The target is a PEP-CTERM sorting domain-containing protein from Catenovulum.

Target sequence: MKVLNKRIGACAPLVLAASLFWHQSASAGLINNDFANEFDHWNGEVVSYNYLADMDNVASGDITASYVDNFSTSAGSATLTTSFDDENDYWSVVLFQDFTFDIIAPSNSLTLSLDVSYSLTDDFFDYAFVELLDLDDNLAAIDLTSGGAFDVTDWSGVNASIQFGVIDGDFDVFDSITISNLTITETTTDVPEPTSVALLLSGLLLLARQRWLGKTATSANNHTHNKVGV

Starting nanobody, numbered sequentially along its chain: QVQLQESGGGLVQPGGSLRLSCAASGSTIRLGTVGWYRQAPGKQREPVAISFPAGYLYYAEPVKGRFTISRDNAQNKVYLQMNSLKPEDTAVYYCWLFPRGSSSSSWGQGTQVTVSS

All structures and outcomes here are computed predictions, and no binding was measured.

Q: Might the Y56F+F98W+S105T variant be expected to bind the target more poorly than the starting design?

A: No; it is predicted to bind far better, and becomes the best design so far. The starting nanobody has no reliable placement on the target. Now F56 in CDR2 lies against target Y127 and I167, while in CDR3, W98 covers target E45, V47 and V58, and T105 also meets V58. Burying these largely nonpolar strand surfaces probably helps, though no single edit can be credited.

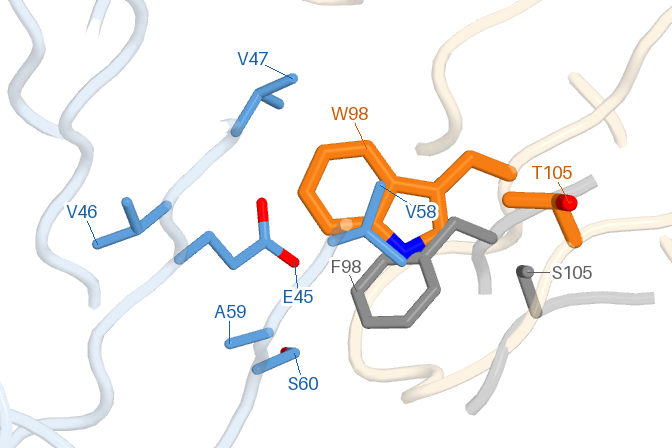
F98W+S105T near target E45, V47 and V58, with old side chains gray, new ones orange and target residues blue. Only one of the repeated predictions is pictured each time, with dashes for its possible hydrogen bonds; the text counts only contacts that most of the models share.

Q: Could you check whether T33N+V34I+F52L gives the target a stronger partner than the best design so far?

A: No, a far weaker one is predicted, so the edits are dropped. Binder T33 and V34 in CDR1 have no consistent target contact, whereas F52 in CDR2 rests on target W91 and I167. The variant cannot be placed reliably. Losing the aromatic ring is a plausible cause, but this step does not separate the edits.

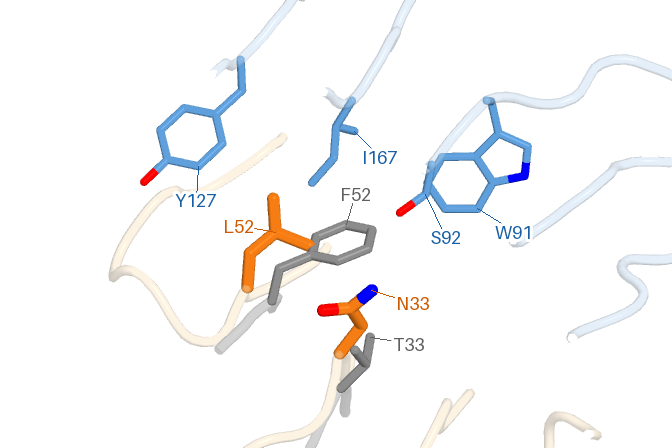
F52L+T33N, with target W91, Y127 and I167.

Q: Would you expect L31Y to help this binder engage the target?

A: No, it is predicted to hinder engagement greatly, and leucine stays. Binder L31 in CDR1 makes a hydrophobic contact with L135 in a target loop. With tyrosine, no convincing complex forms, which suggests that a larger, more polar side chain fits poorly here.

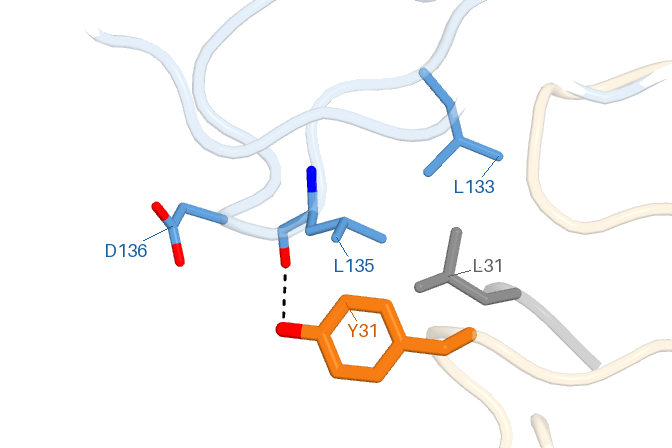
L31Y beside target L133, L135 and D136.

Q: Might G32S+Y58F be expected to weaken binding?

A: No; better binding is predicted, and both edits carry forward. Binder position 32 in CDR1 makes no lasting contact either way. In CDR2, Y58 has no steady partner, but F58 nestles against target W91, Y127, I167 and G169. Removing the hydroxyl may let the ring settle into this hydrophobic patch, although S32 could contribute indirectly. The binder's framework also joins in, with Y37, Q44 and P47 meeting target D56, Y49 and W91, respectively.

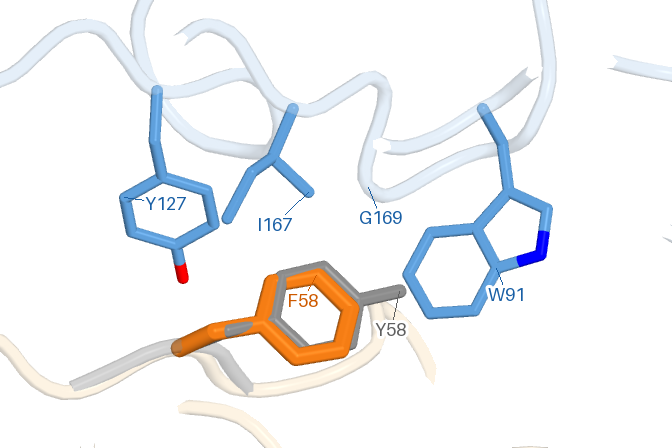
Y58F among target W91, Y127, I167 and G169, with the old binder laid onto the new pose.

Q: Does R30Y+I50V+Y59W give the target a stronger partner than the best design so far?

A: No, the modelled partner is far weaker and is set aside. Before the edits, R30 in CDR1 hydrogen bonds to the backbone of target D134 and L135 and leans on D137. In CDR2, I50 touches target W91, and the Y59 backbone hydrogen bonds to target Y127. Afterward, the binder's placement is uncertain. Arginine plausibly suits that acidic loop better than tyrosine, but any of the edits could be responsible.

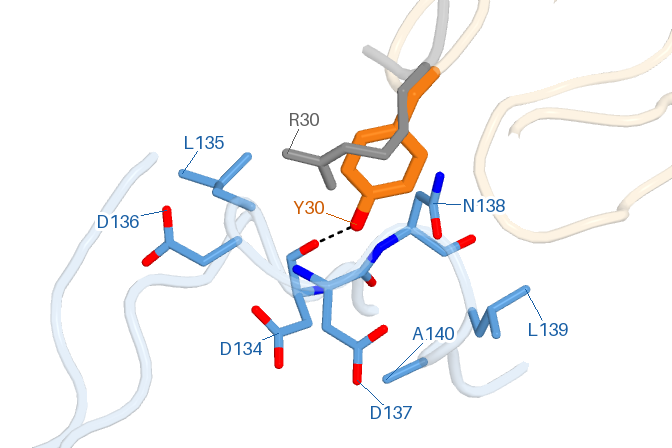
R30Y beside the target stretch from D134 to A140.

Q: With G32S+Y58F in place, would you expect L31Y to help engagement?

A: No, predicted engagement is again far worse, and the edit is discarded. Binder L31 sits against target L133 and L135. Y31 keeps the L135 contact and hydrogen bonds to the backbone of target D134, L135 and D137, but binder R30 loses its bond to the L135 backbone. The new bonds may not repay the cost of stripping water from polar groups and disturbing that neighbour.

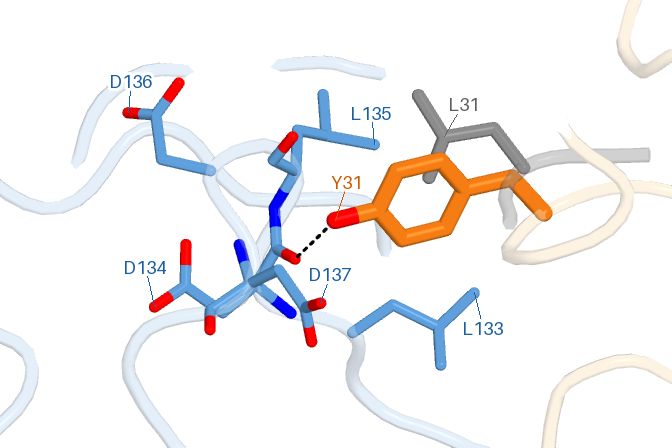
L31Y with target residues L133 through D137.

Q: Might the L57T variant be expected to bind more poorly?

A: No; it is expected to bind better, and T57 joins the best design so far. Leucine and threonine at this CDR2 position both only graze target Y127, so the contacts do not explain the gain.

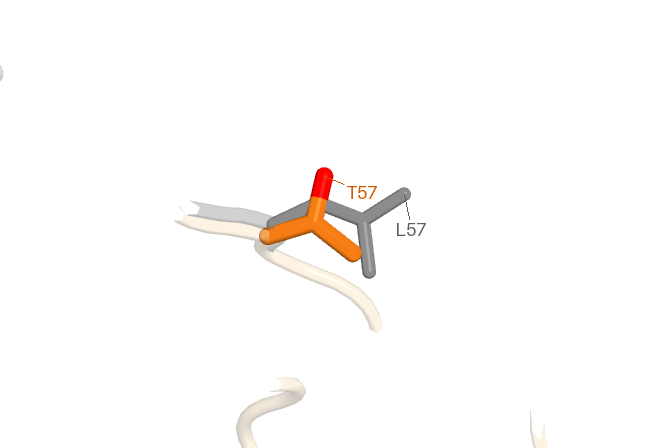
L57T, with no target residue close enough to be drawn.

Q: Could you check whether T57P+S103A makes a stronger partner for the target?

A: No, it makes a far weaker one in the prediction, so neither edit stays. P57 loses the faint touch on target Y127, while A103 in CDR3 brushes target V58 much as serine does. Binder R30 gains a salt bridge to target D137 and a bond to the D134 backbone, but binder Q44, P47 and F52 lose their packing against target Y49, W91 and F129. Proline's constrained backbone may distort CDR2, though its effect is not isolated.

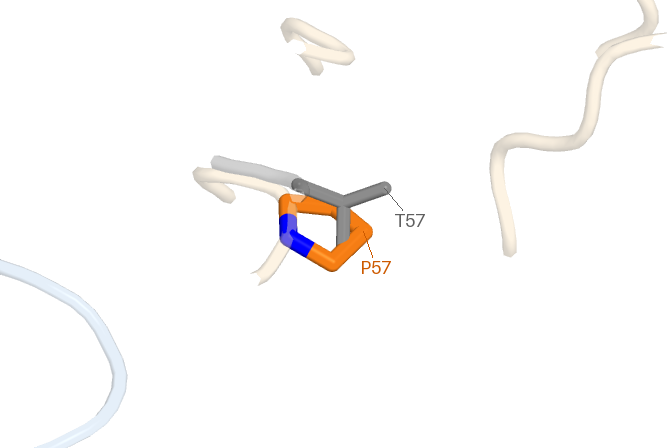
T57P, with no target residue within drawing distance.

Q: Would you expect F52L by itself to help the binder engage the target?

A: No, it is computed to hinder engagement severely, and F52 remains. Its ring spans target F129 and I167, whereas leucine reaches only F129. The binder shifts, gaining contacts with target F125, D137 and D143, but framework Y37 and Q44 lose their hydrogen bonds to target D56 and Y49. Hydrophobicity alone seems insufficient here; the broad, flat ring may help set the binder's orientation.

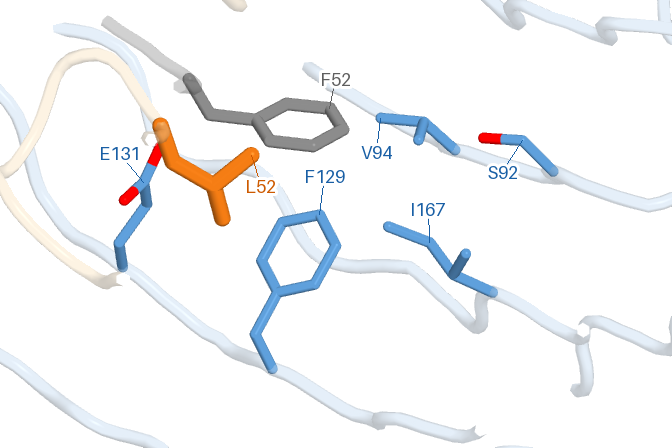
F52L near target V94, F129, E131 and I167.

Q: Might T57L+W98K+T105S be expected to make the nanobody bind more poorly?

A: Yes, far poorer binding is expected, and the best design so far stands. Binder W98 covers target E45, V47 and V58, with T105 also on V58 and T57 skimming target Y127. The variant has no dependable placement. Lysine could in principle pair with E45, but it lacks tryptophan's broad face for covering valines. That may explain much of the loss, although T57L also undoes an earlier gain.

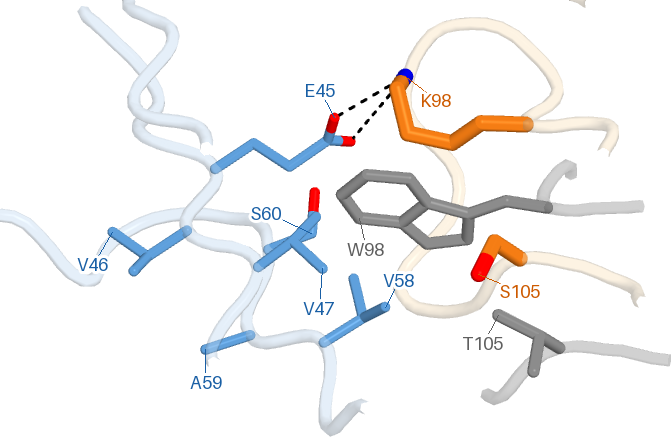
W98K+T105S opposite target E45, V47 and V58.

Q: Now that the binder carries T57, does L31Y give the target a stronger partner?

A: No, a far weaker one is predicted once more, and L31 is retained. Like leucine, Y31 touches target L135, and it adds a hydrogen bond to that residue's backbone. However, binder F52 and K64 no longer rest against target F129 and Y127, respectively. Making room for tyrosine seems to cost contacts elsewhere.

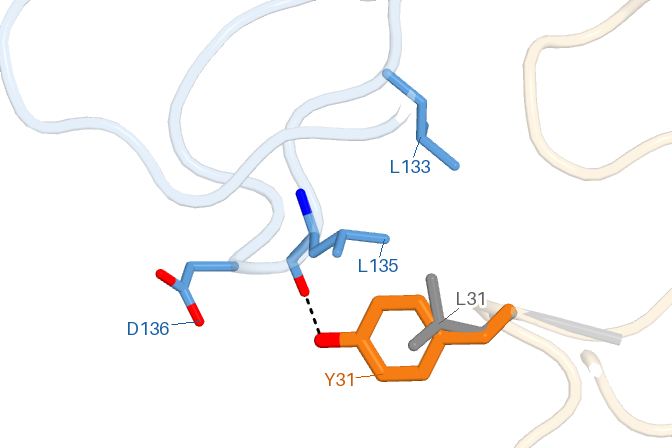
L31Y next to target L133, L135 and D136.

Q: Would you expect L31V+F56S+S103R to help this binder engage the target?

A: No, modelled engagement is far worse, and none of the edits is kept. Binder L31 meets target L135, and S103 scarcely reaches target V58. Binder F56 lies across target Y127, F129 and I167 while its backbone hydrogen bonds to E131. The variant finds no clear binding position. Serine cannot fill the ring's space, a likely cause, though the shorter valine or bulky arginine could also matter.

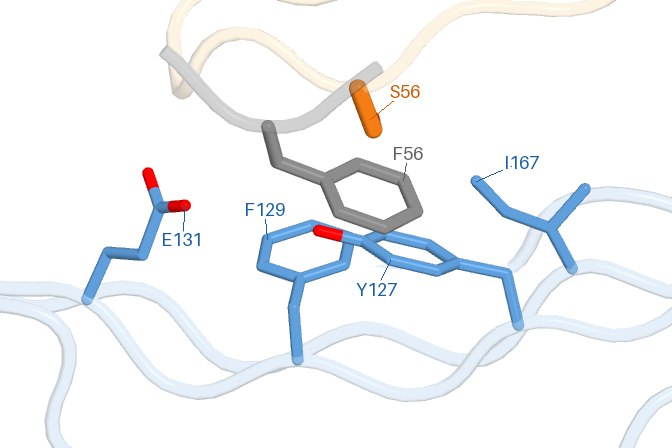
F56S with target Y127, F129, E131 and I167.

Q: Might the R100L variant be expected to bind the target more poorly?

A: Yes, much poorer binding is predicted, so arginine stays. R100 in CDR3 rests on target F96, forms a salt bridge with D98 and hydrogen bonds to S161. Leucine can make neither polar interaction, which probably explains why the variant cannot be positioned with confidence.

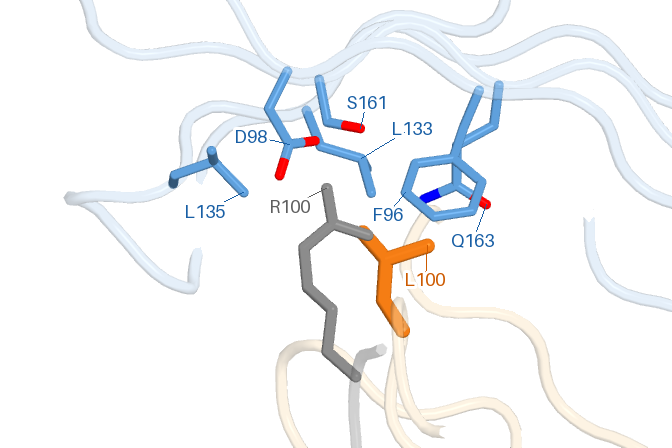
R100L near target F96, D98 and S161.

Q: Could you check whether T33N alone gives the target a stronger partner than the best design so far?

A: Yes, a stronger partner is predicted, and the edit is kept. Where T33 in CDR1 has no stable contact, N33 hydrogen bonds to target E45. Asparagine's amide extends farther than threonine's hydroxyl, apparently enough to reach the carboxylate. Its earlier companions, V34I and F52L, may have masked this benefit, since F52L is harmful alone.

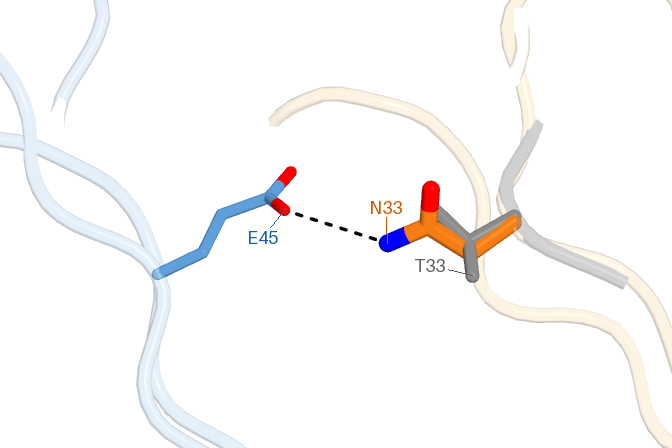
T33N and target E45.

Q: Would you expect P53L+F58M+R100M to help engagement?

A: No, it is predicted to hinder engagement greatly, and the edits are rejected. Binder P53 only brushes target L133, but F58 sits against target W91, Y127 and I167, and binder R100 bonds to target D98 and S161. No reliable complex emerges for the variant. Methionine supplies neither a ring nor a charge, so both losses plausibly hurt, and replacing proline may also reshape CDR2.

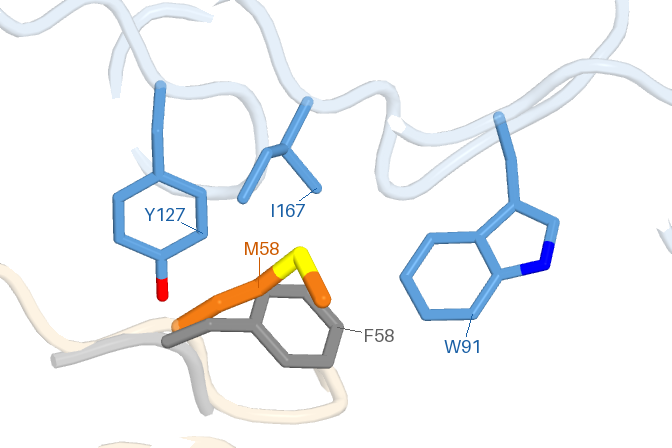
F58M near target W91, Y127 and I167, with the variant laid onto the earlier design's pose.

The best design overall carries G32S+T33N+Y56F+L57T+Y58F+F98W+S105T. It has a confidently modelled interface and is predicted to bind far better than the starting nanobody.

Final sequence: QVQLQESGGGLVQPGGSLRLSCAASGSTIRLSNVGWYRQAPGKQREPVAISFPAGFTFYAEPVKGRFTISRDNAQNKVYLQMNSLKPEDTAVYYCWLWPRGSSSTSWGQGTQVTVSS

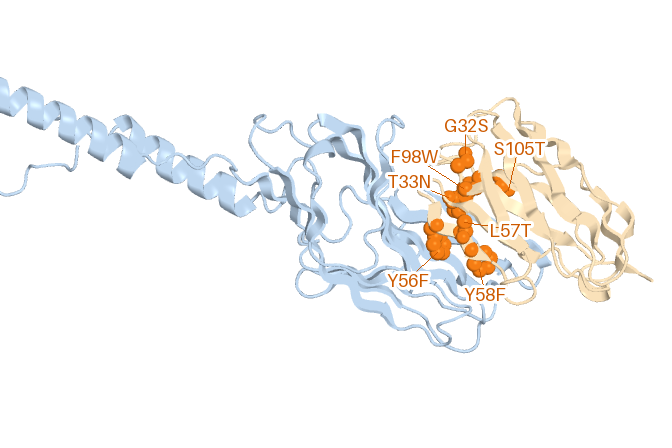
The whole final complex, with the target pale blue, the binder pale orange and side chains that differ from the start as orange spheres.

The predictions favor aromatic side chains over this target's exposed strands. Binder F52, F56 and F58 cover the patch formed by target W91, Y127, F129 and I167, while binder W98, with T105 alongside, covers the patch around target V47 and V58. Of these binder positions, only 52 is tested alone.

Around those patches, the predictions favor matched polar partners: binder R100 for target D98 and S161, and binder N33 for target E45. Binder R30 and L31 hold the target's L135 loop, and framework Y37 and K64 add hydrogen bonds. Threonine is preferred to leucine at binder position 57, despite minimal contact.

The clearest binder edits to avoid are tyrosine at 31 and leucine at 52 or 100. With less certainty, because they appear only in combinations, the predictions also disfavor proline at 57, tyrosine at 30 and removing the rings at 56, 58 or 98.